# Shaping a minibinder against a YdhG-like protein

This site on a bacterial YdhG-like domain-containing protein poses a problem of mixed chemistry. Lysine-rich loops lie beside tyrosines, phenylalanines and methionines, so a helical minibinder must cover greasy surface while leaving charged and polar groups with partners or water.

The target sequence is: MNQSNFQIIFNQLRTFLKKHENELIVKTDSEATYYLDSERVFQKNNKPYFFGSVSIKKNYVSYYLMPVYVFPELLDHISPELKKRMQGKSCFNFKTNDEELFEELGELTDQSFERFKKEGMI

The 67-residue starting binder is: MTEEEKLIIQIEELEDHLIELRRQLREAKAEKNKDYDRIEDLEIDIEQAEFWLGILKSKLEYVRANQ

A model of the two together, with the target as the first chain:
Amino acid sequence: MNQSNFQIIFNQLRTFLKKHENELIVKTDSEATYYLDSERVFQKNNKPYFFGSVSIKKNYVSYYLMPVYVFPELLDHISPELKKRMQGKSCFNFKTNDEELFEELGELTDQSFERFKKEGMI
Amino acid sequence: MTEEEKLIIQIEELEDHLIELRRQLREAKAEKNKDYDRIEDLEIDIEQAEFWLGILKSKLEYVRANQ
Repeated sequence: MNQSNFQIIFNQLRTFLKKHENELIVKTDSEATYYLDSERVFQKNNKPYFFGSVSIKKNYVSYYLMPVYVFPELLDHISPELKKRMQGKSCFNFKTNDEELFEELGELTDQSFERFKKEGMI
Repeated sequence: MTEEEKLIIQIEELEDHLIELRRQLREAKAEKNKDYDRIEDLEIDIEQAEFWLGILKSKLEYVRANQ
């Protein structure tokens, strides 16, 4: 059945993360996962700040955006429809293509990137 | 609200959240018909919650040392 639908969703959401890759570290870049860390690390454990990722799962496509976890005020202006796609505090799950929600998520990603830069995590 | 007060609230909320995530993970792993997507997502959430808890506690130490 239609893993190609999840691939279409993945490819579109990946572009929102890829836009910022020149200032981040691509940890994983596959057909099913795209994962970005910061170059900056938390000094006490020397692990990089995770920025975001998108992954094809069995039942949905998951989009992680770590800045909204740390700075939840970034979510103050998102639509109720996008907020309903959240699982936990930093993950958005999608089963269907929704161009308006994806455009909104892209804008949120850009705002999130700028917030991590402002706070010294990028 | 002061920076210290904001950090204390964030840490407490994150500690409570972590307790709930661990409960949900135990429950999800105990299911006969496991949802492996959900299990994987819970494991990621727990790992990130633990990471950021360390960061927030370190920041709280710094703020307290500079009062």

All structures and outcomes here come from computational prediction, and binding has not been measured. Each design is compared with the parent sequence, meaning the best so far, and every substitution is in the binder.

## The aromatic patch and the outer surface

What does p.Lys59Arg do in helix 2? Predicted binding is essentially unchanged. Neither side chain keeps a steady contact with the target, and the charge is conserved. Lys59 stays.

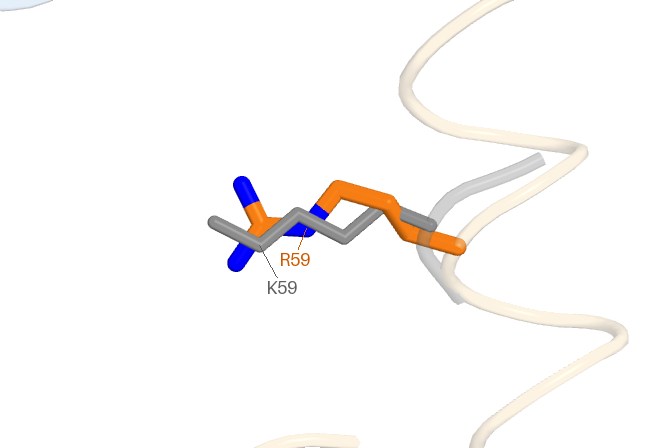
Close-up of p.Lys59Arg, with the old side chain gray and the new one orange; target residues, blue in other close-ups, are too distant to appear. Here and below, any dashes link polar atoms that lie close in one sampled model; the text follows the consensus of the predictions, so the two can differ.

How does p.Phe51Pro fare? It underperforms in silico. Binder Phe51 rests against target Phe42, Asn45, Lys47 and Tyr49, whereas the proline design has no reliable pose. Proline removes the aromatic ring and may also distort helix 2.

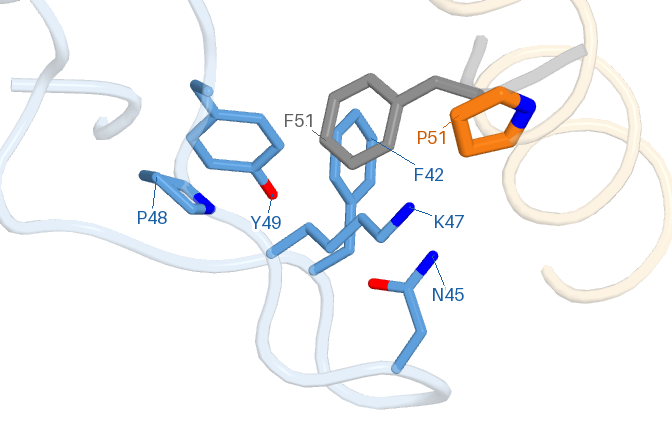
p.Phe51Pro beside target Phe42, Asn45, Lys47 and Tyr49.

What follows from p.Trp52Phe/p.Ile55Val? The design roughly ties with the parent sequence in silico and is not kept. Binder Trp52 reaches target Tyr49, Tyr69, Val70, Phe116 and Met121, while phenylalanine meets Tyr49, Met66 and Val70. Valine at 55 keeps target Phe42 but loses Tyr49, and binder Ser58 loses its hydrogen bond to target Lys44. The contacts do not explain why these losses are tolerated.

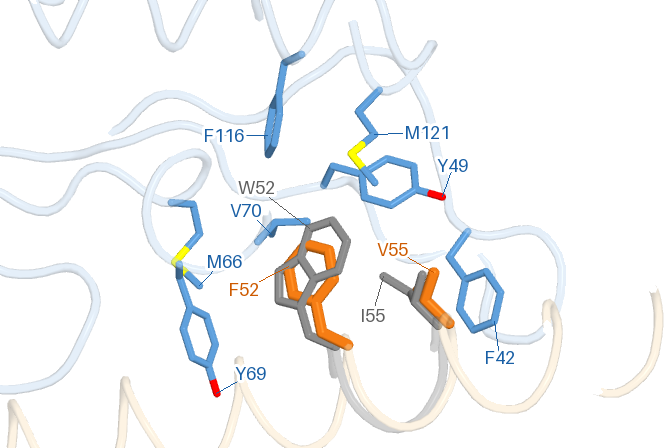
p.Trp52Phe/p.Ile55Val among target Phe42, Tyr49, Met66, Tyr69 and Val70.

Does p.Ile19Lys matter in helix 1? It makes little difference to modelled binding. Neither residue engages the target steadily, which probably explains why adding a charge is harmless. Ile19 remains.

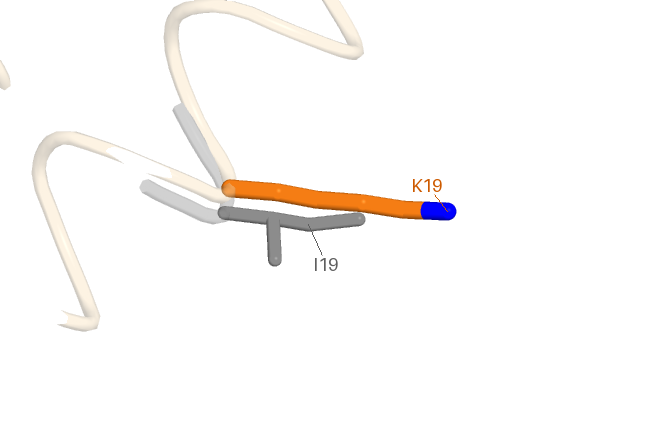
p.Ile19Lys, with no target residue near enough to draw.

What about p.Asp16Glu/p.Phe51Ile? This design is predicted to bind more weakly. Binder Asp16 has no lasting target contact, whereas Phe51 lies against the aromatic patch. The lost ring is the likelier cause, but the new pose is uncertain and this pair alone cannot assign blame.

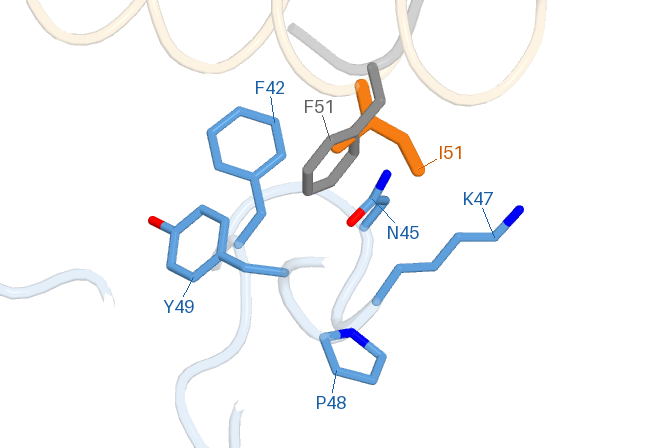
p.Phe51Ile near target Phe42, Lys47 and Tyr49.

## The flanking loops

How does the complex respond to p.Asp37Leu? Predicted binding is far weaker. Binder Asp37 sits against target Lys57 and Lys58 and hydrogen-bonds to the backbone of Lys58 and Asn59. Leucine is similar in size but offers neither negative charge nor side-chain hydrogen bonds, which may be why no dependable pose emerges.

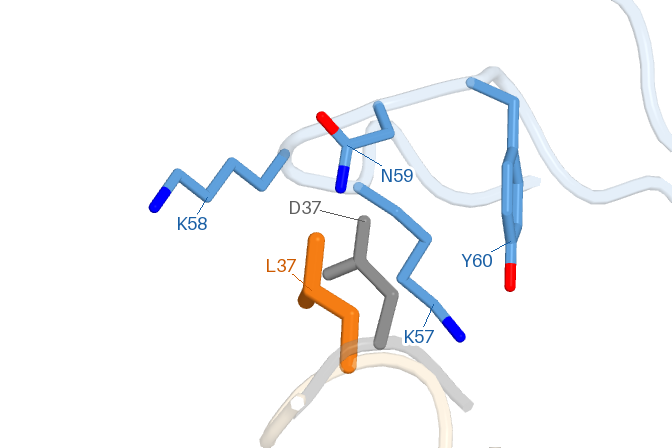
p.Asp37Leu laid onto the parent sequence's pose, by target Lys57, Lys58, Asn59 and Tyr60.

What does p.Phe51Ile do alone? It underperforms in silico, again with an unsettled pose, so the earlier loss does not require the substitution at 16. Isoleucine is hydrophobic, but presumably cannot imitate a flat ring against target Phe42 and Tyr49.

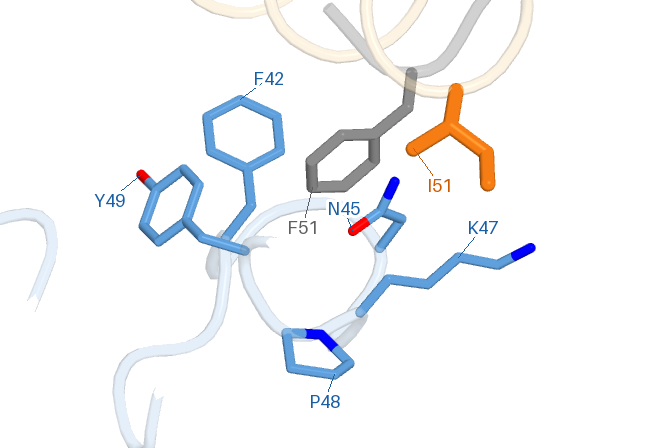
p.Phe51Ile with target Phe42, Asn45, Lys47, Pro48 and Tyr49.

And p.Phe51Val? It too is predicted to bind more weakly, and cannot be placed with confidence. Like proline and isoleucine, valine probably offers too little surface to the target loop that the ring covers. Binder Phe51 stays.

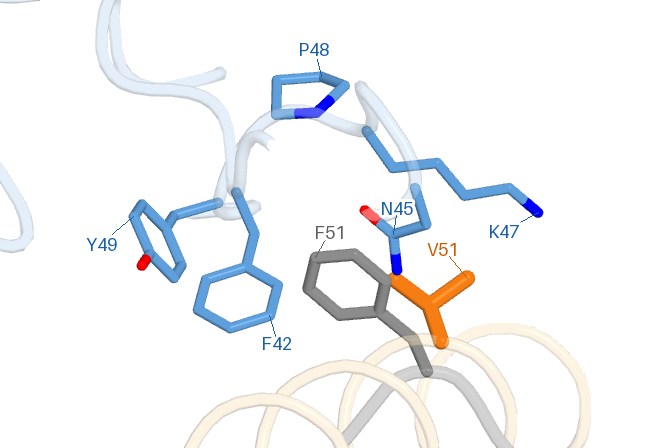
p.Phe51Val facing target Phe42, Lys47 and Tyr49.

## The central strands and their surroundings

What comes of p.Leu14Val/p.Asp45Trp? The design outperforms the parent sequence in silico by a wide margin, and both substitutions are carried forward. Binder Asp45 hydrogen-bonds to target Tyr64, whereas tryptophan spreads across Tyr64, Gln87, Gly88 and Cys91. Binder Val14 only grazes target Tyr69, on which leucine rests.

Hydrogen bonds also appear from binder His17, Asp37 and Gln48 to target Tyr69, Asn59 and Ser90, respectively. Binder Trp52 leaves target Tyr49, and binder Ser58 loses its hydrogen bond to target Lys44. Burial of the broad indole ring plausibly drives the gain, although neither substitution is tested alone.

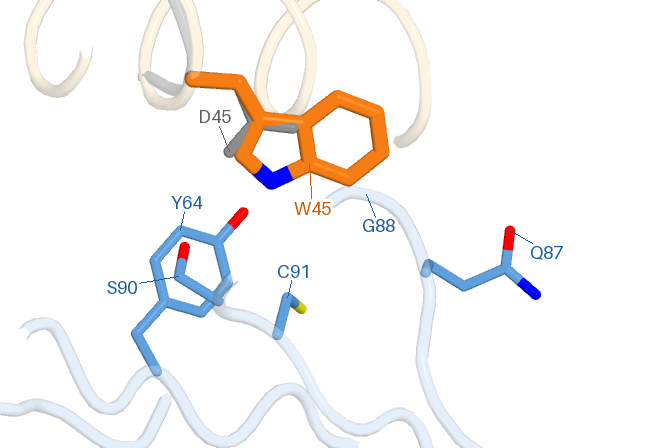
p.Asp45Trp against target Tyr64, Gln87, Gly88 and Cys91.

Where does p.His17Met lead? Binding is predicted to be much weaker. Methionine still touches target Tyr69 and Lys89 but lacks histidine's hydrogen bond to Tyr69, a likely reason for the drop. Binder Trp45 also gives up target Cys91 while gaining a hydrogen bond to Tyr64, and binder Phe51 picks up target Asn45.

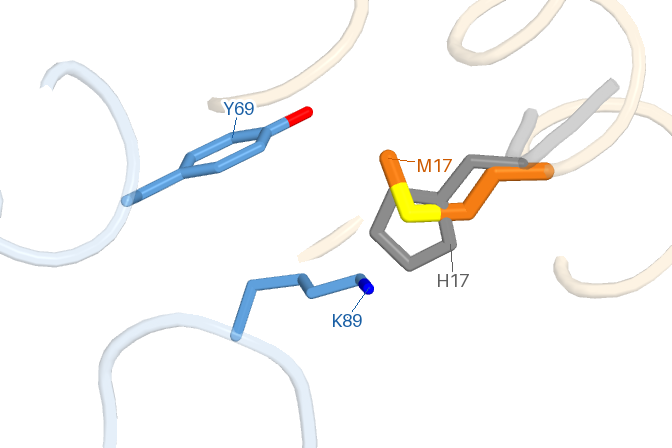
p.His17Met beside target Tyr69 and Lys89.

How does p.Glu40Tyr compare? It underperforms in silico. Glutamate only brushes target Lys57, and tyrosine makes similarly faint contact with target Ser55 and Tyr64. The cost may be indirect: binder Asp37 loses a hydrogen bond to target Asn59 and contact with Tyr60, while binder Asp41 loses its hydrogen bond to that same tyrosine.

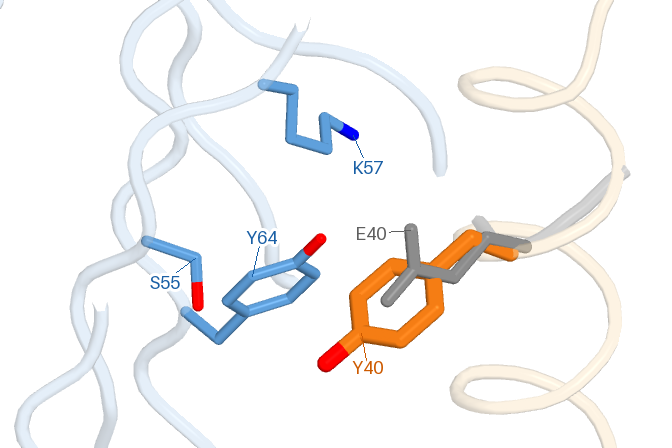
p.Glu40Tyr near target Ser55, Lys57 and Tyr64.

What is the effect of p.Gln48Lys? The design is predicted to bind more tightly and becomes the parent sequence. Lysine preserves packing against target Phe50 and Met66 while exchanging a hydrogen bond to Ser90 for one to Tyr35. Its long hydrocarbon stem and polar tip seem to suit this spot, even though binder Asp37 loses a hydrogen bond to target Asn59 and binder Trp52 slips off target Met121.

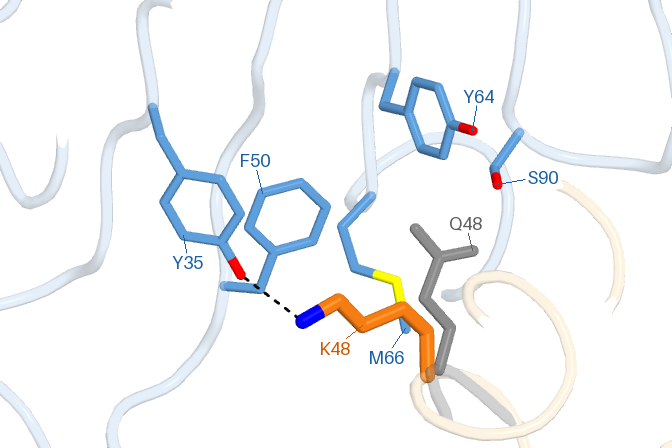
p.Gln48Lys among target Tyr35, Phe50, Met66 and Ser90.

## Along the binding face of the helices

What happens with p.Lys48Ser/p.Ile55Trp? Computed binding holds about level, and the pair is not adopted. Serine retains target Met66 but loses Tyr35 and Phe50, while tryptophan adds target Val70 and Met121 to Phe42 and Tyr49. Among other shifts, binder Gln10 gains a hydrogen bond to the target Val70 backbone, and binder His17 parts from target Tyr69. Gains and losses may cancel.

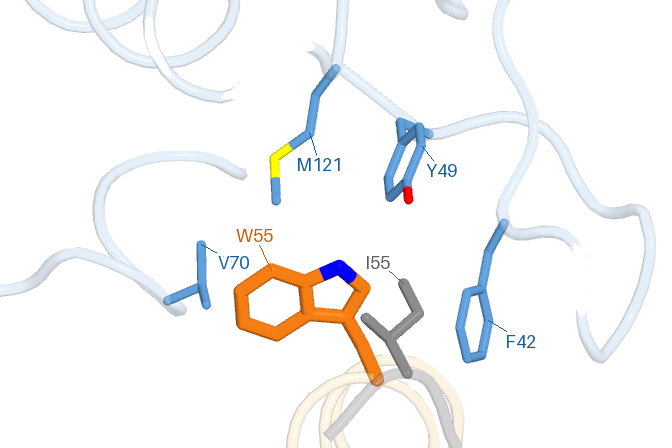
p.Ile55Trp with target Phe42, Tyr49, Val70 and Met121.

How does p.Trp45Ser/p.Phe51Trp perform? It underperforms badly in silico. Serine at 45 scarcely reaches target Tyr64 and abandons Gln87, Gly88 and Cys91. Tryptophan at 51 keeps target Lys47 and Tyr49 and adds Met66, but loses Phe42, Asn45 and Pro48. Uncovering the central patch is probably costly, though either substitution could contribute.

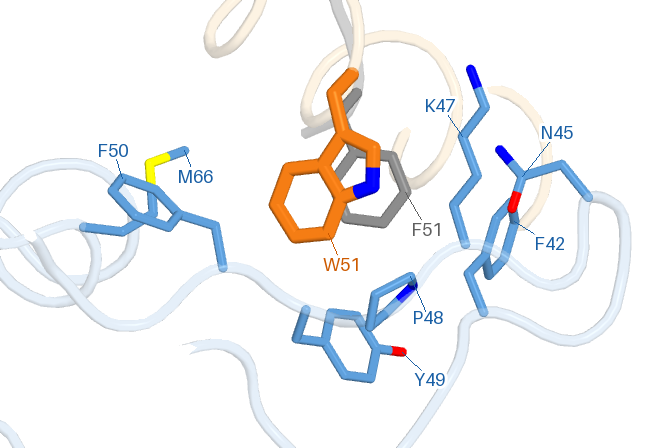
p.Phe51Trp near target Phe42, Lys47, Tyr49 and Met66.

What does p.Ala49Trp bring? The prediction is for far weaker binding. The binder's small alanine lies against target Tyr69, and the tryptophan design finds no convincing pose. There is probably too little room for a large ring here.

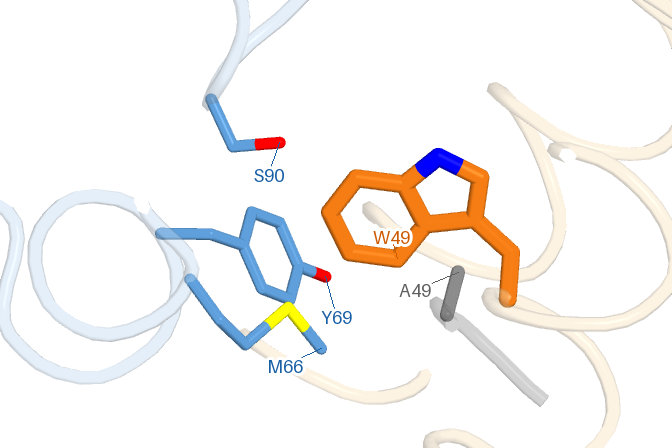
p.Ala49Trp beside target Met66, Tyr69 and Ser90.

Does p.Ile55Leu change anything? Yes, the design is predicted to bind more weakly. Both isomers meet target Phe42 and Tyr49, so the direct contacts do not explain the result. Different branching may nudge the neighbours, since binder Phe51 loses target Pro48 and binder Ser58 loses target Lys44.

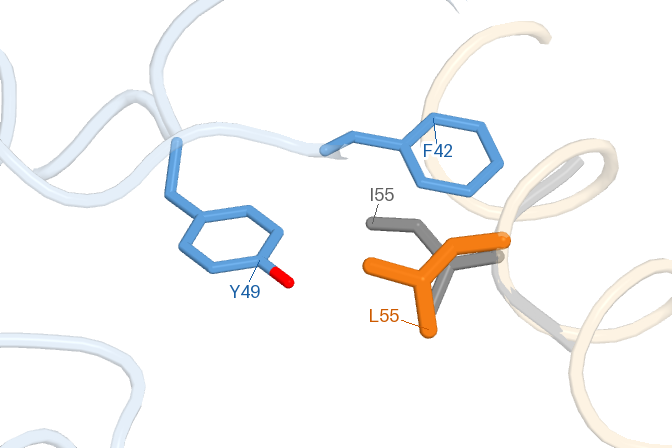
p.Ile55Leu against target Phe42 and Tyr49.

What results from p.Asp37Glu/p.Lys48Ala? In silico, it underperforms heavily, with no trustworthy pose. Glutamate keeps the charge but may be too long for aspartate's hydrogen bonds to the target backbone at Lys58 and Asn59. Alanine cannot supply lysine's hydrogen bond to target Tyr35. Their separate costs are unknown.

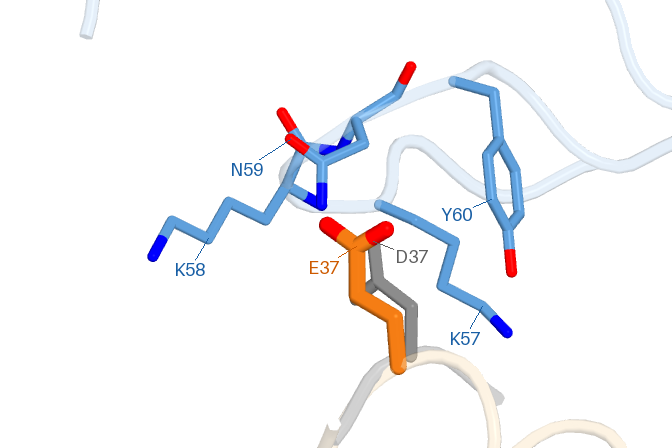
p.Asp37Glu overlaid on the parent sequence's pose, with target Lys57, Lys58, Asn59 and Tyr60.

How about p.His17Phe/p.Arg38Lys? Modelled binding weakens sharply. Phenylalanine, like methionine, keeps contact with target Tyr69 and Lys89 without the hydrogen bond to Tyr69. Either residue at binder position 38 merely skims target Tyr60, so suspicion falls on position 17, although the pair does not prove it.

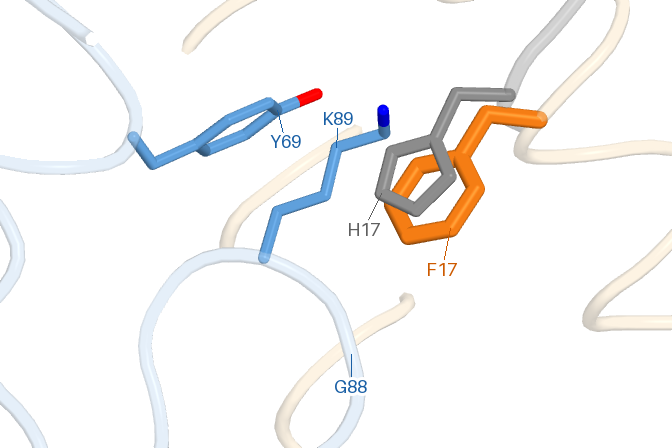
p.His17Phe by target Tyr69, Gly88 and Lys89.

What does p.Ile55Val do alone? It outperforms the parent sequence in silico and is kept. Valine still meets target Phe42 and Tyr49, while binder Trp52 regains target Met121 and binder Phe51 loses target Pro48. The smaller side chain may let Trp52 settle better. That would fit the earlier tie, in which Trp52 is also replaced, although the parent sequence there differs too.

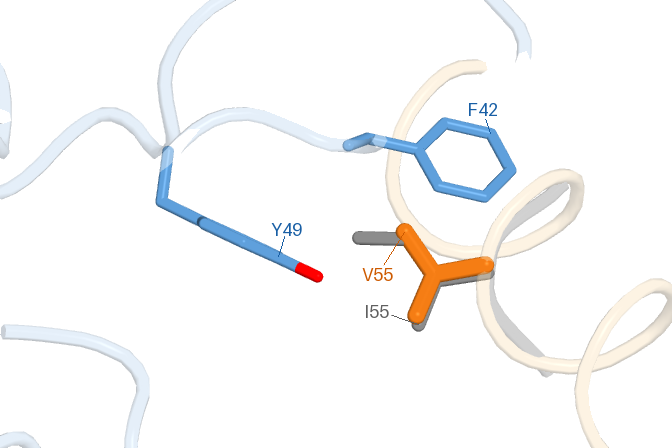
p.Ile55Val beside target Phe42 and Tyr49.

## The whole interface

The best design carries p.Leu14Val/p.Asp45Trp/p.Gln48Lys/p.Ile55Val. It is predicted to bind far more tightly than the start, with a confidently modelled interface.

Its sequence is: MTEEEKLIIQIEEVEDHLIELRRQLREAKAEKNKDYDRIEDLEIWIEKAEFWLGVLKSKLEYVRANQ

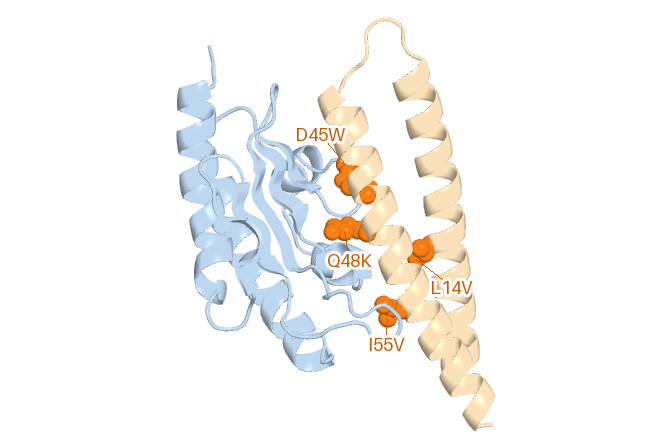
The final complex, with the target pale blue, the binder pale orange and side chains that differ from the start as orange spheres.

The predictions favor acidic residues at both ends of the binding face of helix 2. Binder Asp37 hydrogen-bonds to the target backbone at Lys58 and Asn59, binder Glu40 and Asp41 form salt bridges with target Lys57, and binder Glu61 pairs with target Lys44.

Between these ends, they favor aromatic surface: binder Trp45 over target Tyr64 and Cys91, binder Phe51 against target Phe42 and Tyr49, and binder Trp52 on target Tyr69, Val70 and Met121, though phenylalanine at 52 is tolerated in one pairing. They also favor side chains that both pack and hydrogen-bond, with binder His17 reaching target Tyr69 and binder Lys48 reaching target Tyr35. Small residues do best among those tried at binder positions 49 (alanine) and 55 (valine).

In the binder, the predictions argue against hydrophobic replacements at 17 and 37, tyrosine at 40, a bulky ring at 49, proline or branched aliphatic residues at 51, and leucine at 55.